# A minibinder for the molybdopterin synthase sulfur carrier subunit

The target was the molybdopterin synthase sulfur carrier subunit from Candidatus Hadarchaeia.

Target sequence: MKIKVTFYTRLKEFTGEAQTTVELEENGTVLDLMKKLAEKYGKPFEEYVLDPNQGIKPYIKVVAKAPATGEKLKDGSSVSILLDTDAFLKGRKEVEIYPIIGGG

Starting binder: GLEVELEFKNGSVVVVREGITIVLPSSEKGLLFFIKAKNDRVFIERIDEDFSSIIEEVSPERLREIAKEELVPQ

Predicted structure:
Amino acid sequence: MKIKVTFYTRLKEFTGEAQTTVELEENGTVLDLMKKLAEKYGKPFEEYVLDPNQGIKPYIKVVAKAPATGEKLKDGSSVSILLDTDAFLKGRKEVEIYPIIGGG
Amino acid sequence: GLEVELEFKNGSVVVVREGITIVLPSSEKGLLFFIKAKNDRVFIERIDEDFSSIIEEVSPERLREIAKEELVPQ
Repeated sequence: MKIKVTFYTRLKEFTGEAQTTVELEENGTVLDLMKKLAEKYGKPFEEYVLDPNQGIKPYIKVVAKAPATGEKLKDGSSVSILLDTDAFLKGRKEVEIYPIIGGG
Repeated sequence: GLEVELEFKNGSVVVVREGITIVLPSSEKGLLFFIKAKNDRVFIERIDEDFSSIIEEVSPERLREIAKEELVPQ
């Protein structure tokens, strides 16, 4: 399956681009996506987004835009949701990745 | 579990329920709102243009007010 990935803020500095497309197995997870991106963009990207103890750094937010079944608004438009590390990407076409630092 | 039906300025309706974090753009300031329900409690995380955030617990009634005043689905 093909997933379009959009990068925001400091992530664009590591990748040199605003968007890319990643090919994943049909059972690919968010973590699998991030590992593929780390292979593509190299160690500075990997160190910024991955944590050996938790998989993905807690300040990295992966957001999916619909349609996926059951995520539509009542008017038929779509809503975006936050995906967990182990969420399957099957049925998704796009994700956005944000580095969001909590202020407390 | 908890389900909160939100009506936005444009008349669109979404249901917030446990296990899902909804992501919406802000209509007035900041970039995004993260809205989640957990253990019968509702939380809003407001994301600023500098990608910093503040998390606040709100009542379901307060959340419905915020949705009507500040939020616009994409």

All structures and effects here were computed, by comparing modelled interfaces, and none was measured.

## The surface around target Y98 and I100

Round 1 put E18R+F51D into the starting binder and was predicted to weaken binding. The model could no longer place the binder reliably. Loop residue E18 had made no lasting contact, but F51, on the sixth strand, had rested against target Y8, T9, Y98 and I100 while its backbone hydrogen-bonded to I101. A short, charged aspartate probably suited that largely nonpolar patch poorly, though the two mutations were not separated. The starting design remained the incumbent, the best so far.

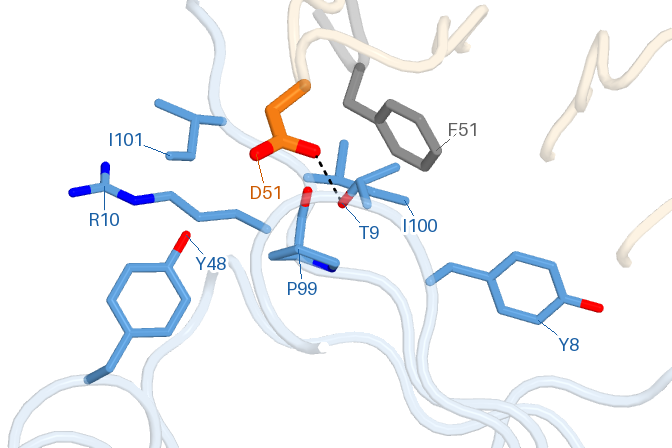
F51D near target Y8, T9 and I100, with the old side chain in gray, the new one in orange and target residues in blue. Dashes in these pictures mark polar contacts in a single prediction; the discussion ignores those that don't recur across predictions.

In round 2, L32I+I47V was predicted to strengthen binding, and it became the incumbent. On neighbouring binder strands, position 32 still met target Y98 and position 47 still met I100. Binder F34 gained target V63, while binder V13 lost K74. These conservative swaps may have refined the fit, but the contacts offered no clear explanation.

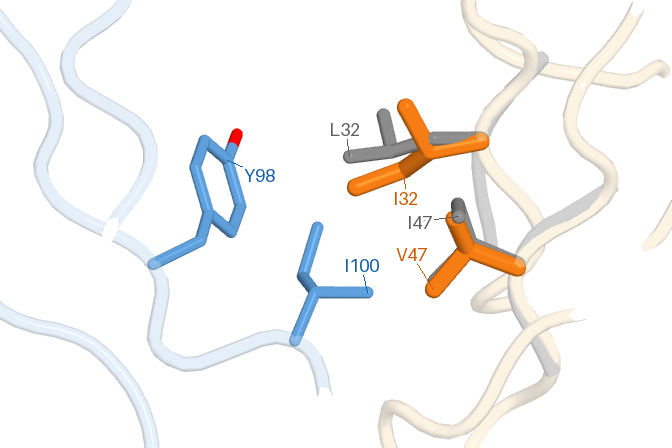
L32I+I47V beside target Y98 and I100.

## The strand through target S80 and its flanking loop

Round 3 tried R17H+T21Y+F34E, which was predicted to weaken binding greatly and was discarded. No dependable arrangement of the complex emerged. Binder R17 had lacked a steady partner, T21 had held target L82 through packing and a backbone hydrogen bond, and F34, on the fourth strand, had covered K61, V63, L82 and I100. Burying glutamate among those mostly greasy neighbours was a plausible cost, even with a lysine nearby.

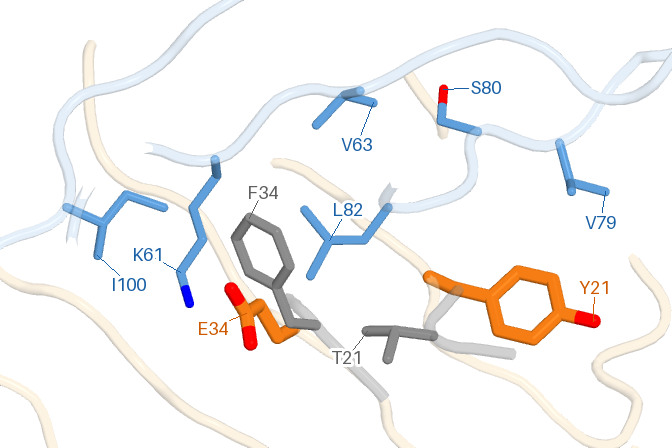
F34E+T21Y with target K61, V63, L82 and I100.

I32L+Q74N, in round 4, was predicted to strengthen binding and was carried forward. The restored leucine still lay against target Y98. At the binder's C-terminus, Q74 had found no regular partner, whereas the shorter asparagine hydrogen-bonded to target S80. That bond may have helped secure the tail, although binder L24 lost its contact with V79.

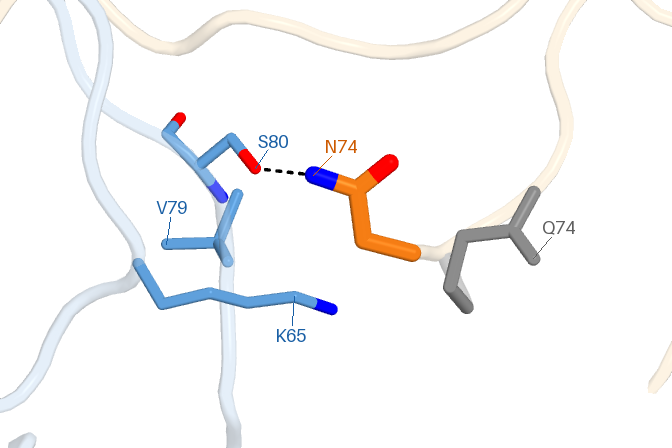
Q74N near target K65, V79 and S80.

Round 5 brought V14I+I22F+R62E. The combination was predicted to strengthen binding and took over as incumbent. On the second strand, V14 had only grazed target V79, but isoleucine leaned on both V79 and E71. On the third, I22 had met V79, and phenylalanine extended that contact to E71 and I81. Helix position 62 stayed out of the interface.

Hydrogen bonds also appeared from binder N10 to target S77, from S12 to the K74 backbone, and between the backbones of binder V13 and target K72. Binder F34 and I55 lost target V63 and G103, respectively. The larger hydrophobic side chains plausibly filled spare room and settled the second strand against the target's loop.

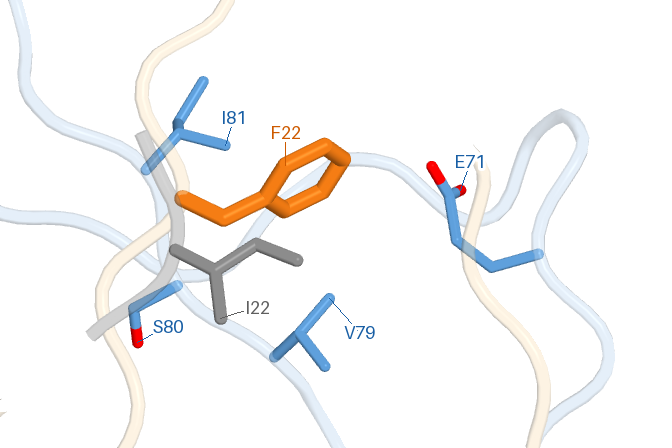
I22F among target E71, V79, S80 and I81.

## The patch at target T9 and I100

Round 6 introduced P25K+E28S+F51M, which was predicted to strengthen binding, so all three mutations were kept. Binder positions 25 and 28 had no sustained target contact before or after. F51 had been lying against target Y8, T9 and Y98, whereas methionine met T9 and I100 and preserved the backbone bond to I101. Its flexible, nonpolar chain may have fitted better, though the other mutations could have acted through the binder's own fold.

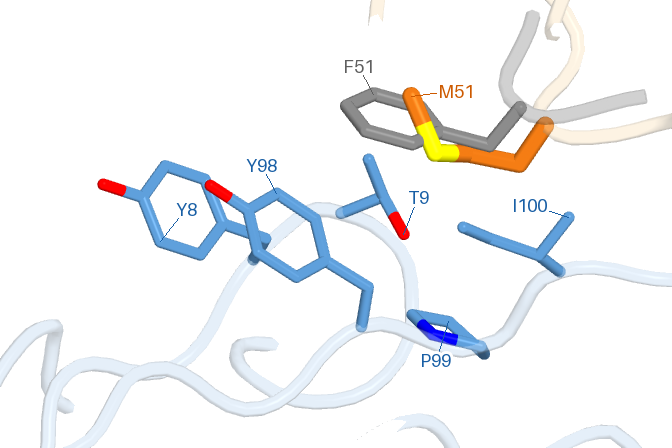
F51M with target Y8, T9, Y98 and I100.

In round 7, M51R+I55V was predicted to weaken binding and was dropped. Arginine retained target T9 and the backbone bond to I101 but lost I100. Further along the sixth strand, valine gave up the faint contact that I55 had made with target G103 and G104. As with aspartate earlier, a charge at position 51 seemed a poor match for this patch.

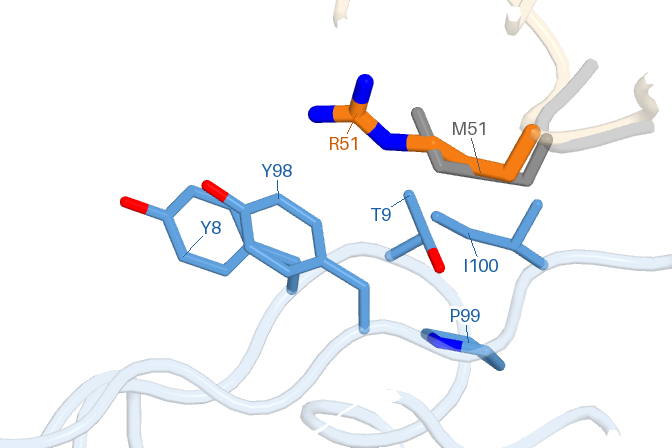
M51R near target T9, P99 and I100.

Round 8, T21L+F34A+M51L, was predicted to weaken binding sharply, leaving the incumbent in place. The binder's position became uncertain, so no new contacts could be read. Binder T21 had engaged target L82, F34 had met K61 and I100, and M51 had met T9 and I100. Removing the ring at 34 probably left a gap, but either leucine could also have contributed.

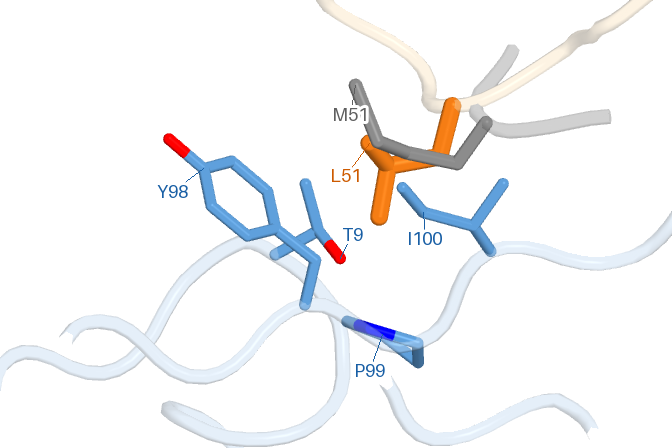
M51L beside target T9, Y98 and I100.

## The target's K72 loop and the central sheet

S12D+L32N came in round 9, was predicted to weaken binding greatly, and was set aside. Aspartate preserved the contacts of binder S12 with target L73 and the K74 backbone, and added a hydrogen bond to S77. However, binder N10 and P73 both lost S77, and L24 lost V79. Asparagine at 32 only brushed target Y98, suggesting that a small polar group could not replace leucine against the ring.

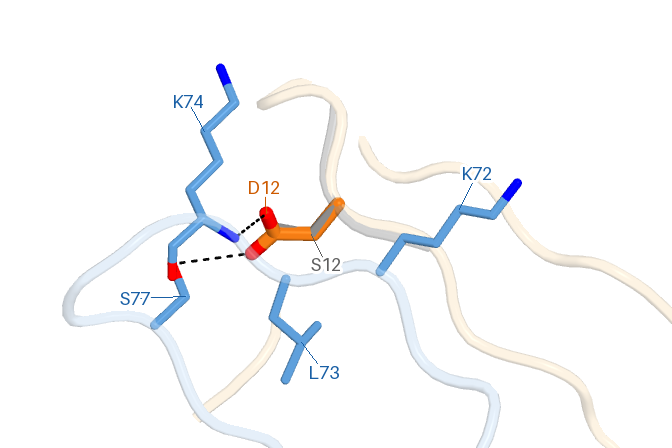
S12D near target L73, K74 and S77.

Round 10 tested F34V+S52W. It was predicted to weaken binding and was not kept. Valine lost the phenylalanine's contacts with target K61 and I100 and merely skimmed L82. Tryptophan, on the sixth strand, pressed against target I101, which serine had scarcely reached. Binder M51 gained P99, while V23 lost I81. The added bulk at 52 apparently did not compensate for the thinner packing at the centre.

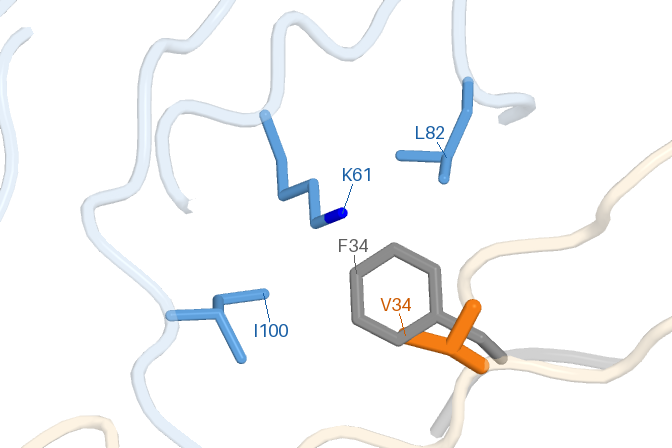
F34V with target K61, L82 and I100.

In round 11, L32F+V47L+S53A was predicted to weaken binding substantially, and the incumbent stood. The enlarged residues at 32 and 47 still met target Y98 and I100. Binder S53 had formed backbone hydrogen bonds with target I101 and G103, but alanine had only a glancing contact with G102. The binder also lost its hold on target T9, S77 and V79 through M51, N10 and L24, while N74 picked up K65 and further contact with S80. Since alanine can make the same backbone bonds as serine, a shift in the pose, perhaps from crowding, was a likely cause.

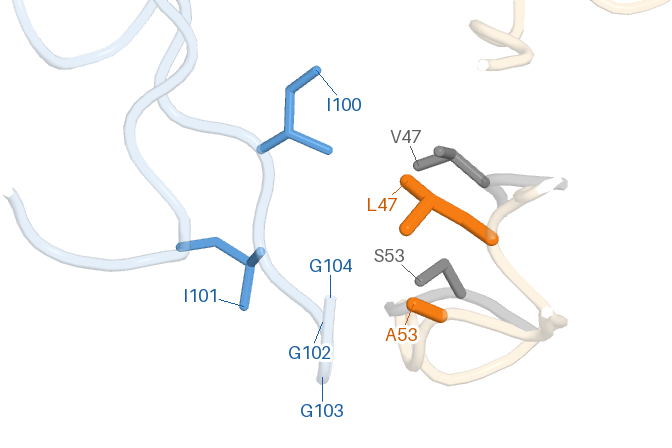
S53A+V47L near target I100 through G104, with the old binder laid onto the new pose.

Round 12's R17H+V23T+S53N was also predicted to weaken binding greatly and was rejected. In the incumbent, binder loop residue R17 formed a salt bridge with target E71; histidine, shorter and mostly uncharged, hardly reached it. On the third strand, threonine kept valine's contacts with target V63 and S80, including the backbone bond, but lost I81 and L82, perhaps because its hydroxyl disfavoured that nonpolar setting. N53 lay against target I100 without the bonds to I101 and G103. Binder N10 and S12 also let go of the target's loop.

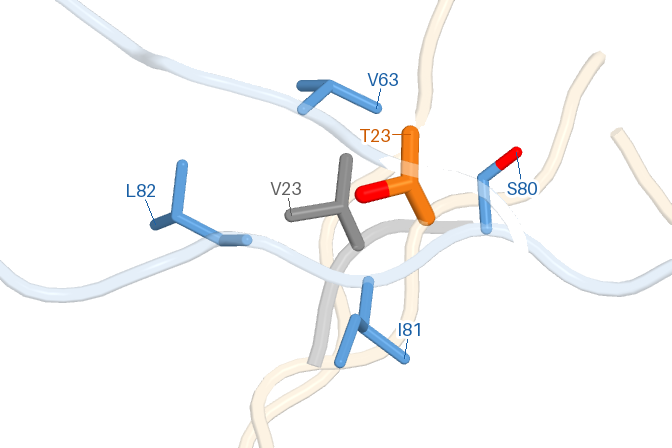
V23T among target V63, S80, I81 and L82.

## The two edges of the interface

Round 13 combined V13E+V47L+N74P, which was predicted to weaken binding heavily and went no further. E13 lost the backbone bond to target K72, and despite its opposite charge made no salt bridge there. L47 still met target I100. Binder N74 had been hydrogen-bonded to the target's S78 backbone and to S80; proline, which lacks a hydrogen-bond donor, instead rested on L73 and V79. With the bonds from binder N10 and S12 gone too, this edge appeared to have slipped.

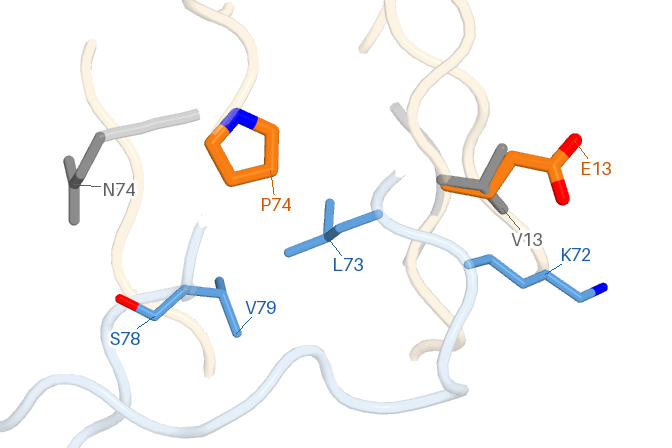
N74P+V13E near target K72, L73, S78 and V79, with the old binder laid onto the new pose.

In round 14, L32Q+I55Y+P73E was predicted to weaken binding greatly, so the incumbent stayed. Glutamine remained against target Y98 and added a hydrogen bond to it. Y55 turned a faint contact into packing against target G103 and G104, with a backbone bond to G103. Yet binder S53 lost its own bond to G103, and tail residue E73 lost the proline's contact with target S77. The bonds from binder N10 to S77 and N74 to S78 vanished as well. Replacing the rigid proline may have loosened the tail.

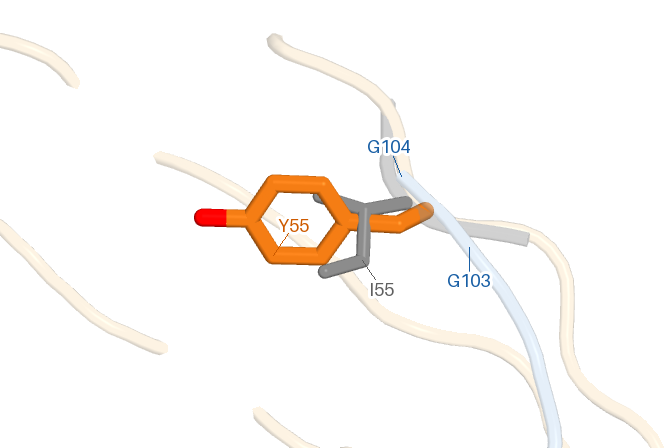
I55Y beside target G103 and G104.

R17P+L32E+N74F, in round 15, was predicted to weaken binding severely and was discarded. Proline removed the salt bridge to target E71, and glutamate made only marginal contact with Y98. F74 lay against target S80 and bonded through its backbone to K65, giving up asparagine's hydrogen bonds. Binder N10, S12 and V13 all lost their bonds to the target's loop. With several sites disturbed, no single mutation could be blamed.

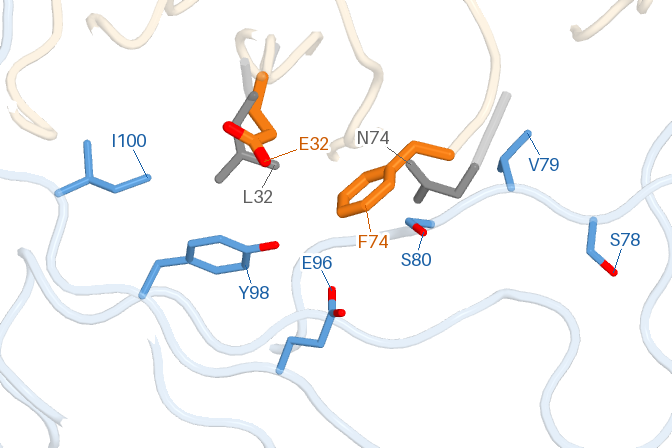
N74F+L32E with target S78, S80, Y98 and I100.

Round 16 made I14F+F34Y+N74K. It too was predicted to weaken binding greatly and was not adopted. F14 kept target V79 but exchanged E71 for L73, and Y34 kept I100 but exchanged K61 for L82. Binder K74 lost the S78 bond but gained a salt bridge to target E96, backbone bonds to K65 and S80, and a hydrogen bond to Y98. Meanwhile binder N10, S12 and V13 again lost their loop bonds. The well-connected lysine seemingly could not offset a displaced second strand.

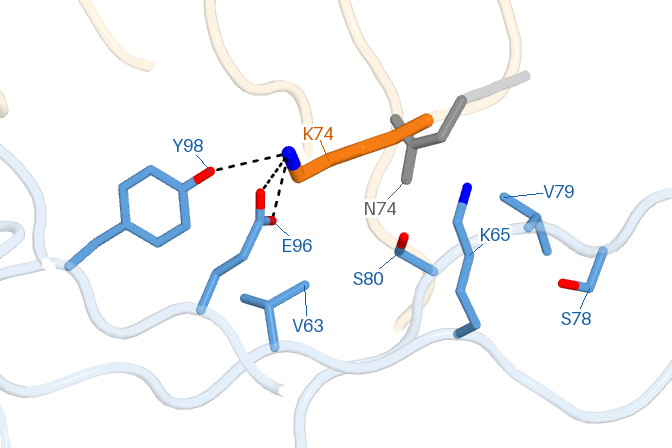
N74K near target K65, S80, E96 and Y98.

## Around target E71, V79 and L82

In round 17, N10D+T21Y+L24T was predicted to weaken binding, and the incumbent was retained. Aspartate lost the binder loop's hydrogen bond to target S77, and the smaller, polar threonine on the third strand lost V79. Binder S12 and V13 shed their loop bonds, and I14 moved from target E71 to L73, although binder E45 gained a salt bridge with K61. Y21 preserved both packing and backbone bonding with target L82, suggesting that tyrosine had not by itself unseated the binder in round 3.

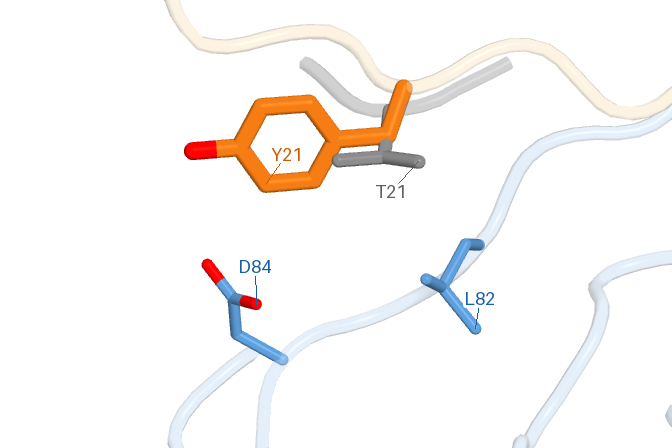
T21Y beside target L82 and D84.

Round 18 tried R17L+F22V, which was predicted to weaken binding and was left behind. Leucine could not form the salt bridge to target E71. Valine only grazed target V79 and S80, where the ring had spanned E71, V79 and I81. Binder N10 and S12 lost their loop contacts, though I14, F34 and N74 gained some packing. The result was consistent with round 5 in favouring a large side chain at 22.

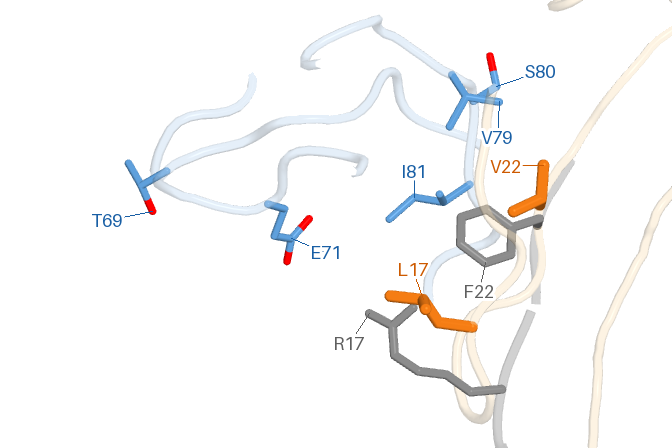
F22V+R17L near target E71, V79 and I81.

## The target's glycine tail

Round 19, L32I+E45D+S53Y, was predicted to weaken binding greatly and did not replace the incumbent. I32 still met target Y98, and on the fifth strand D45 lost only a slight contact with I100. Y53 lay against target I100 and bonded to the G104 backbone in place of I101 and G103. Because isoleucine at 32 had been accommodated in round 2, the altered backbone pairing was the likelier cause.

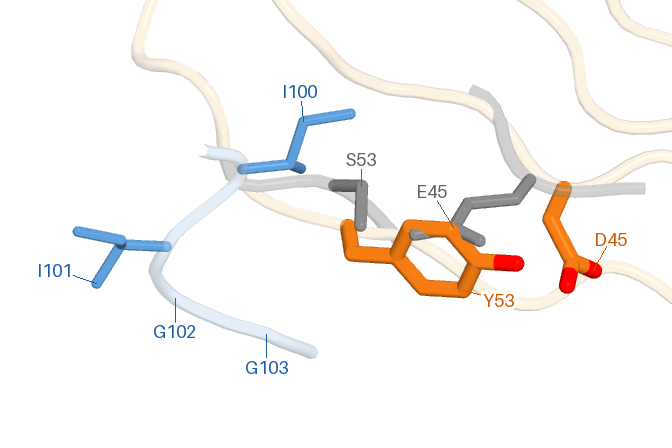
S53Y+E45D near target I100, I101, G102 and G103.

## What the target asks of a binder

The best design was the incumbent from round 6, carrying V14I+I22F+P25K+E28S+I47V+F51M+R62E+Q74N. It was predicted to bind far more strongly than the start, with a confidently modelled interface.

Final binder: GLEVELEFKNGSVIVVREGITFVLKSSSKGLLFFIKAKNDRVFIERVDEDMSSIIEEVSPEELREIAKEELVPN

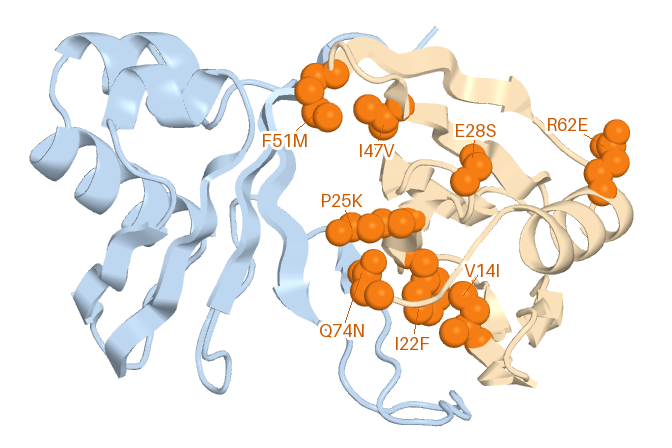
The whole final complex, with the target in pale blue, the binder in pale orange and side chains that differ from the start as orange spheres.

The predictions favoured a hydrophobic centre held by backbone hydrogen bonds, from binder T21 and V23 to target L82 and S80, V13 to K72, and M51 and S53 to I101 and G103. Binder I14, F22, V23 and L24 covered the surface around target V79 and I81. Around target Y98 and I100, the preferred set was leucine at 32, phenylalanine at 34, a compact valine at 47 and a flexible methionine at 51. At the rim, the models favoured R17 against target E71, N10 and S12 bonded to the loop, and P73 and N74 securing the binder's tail.

Most mutations were tested in groups, so individual preferences remained inferences. The predictions argued against polar or charged residues at 23, 24, 32, 34 and 51, against shrinking 22 or 34, and against replacing S53, whose backbone pairing changed with every substitute. They also disfavoured gaining new contacts at the expense of the existing hydrogen bonds along either edge.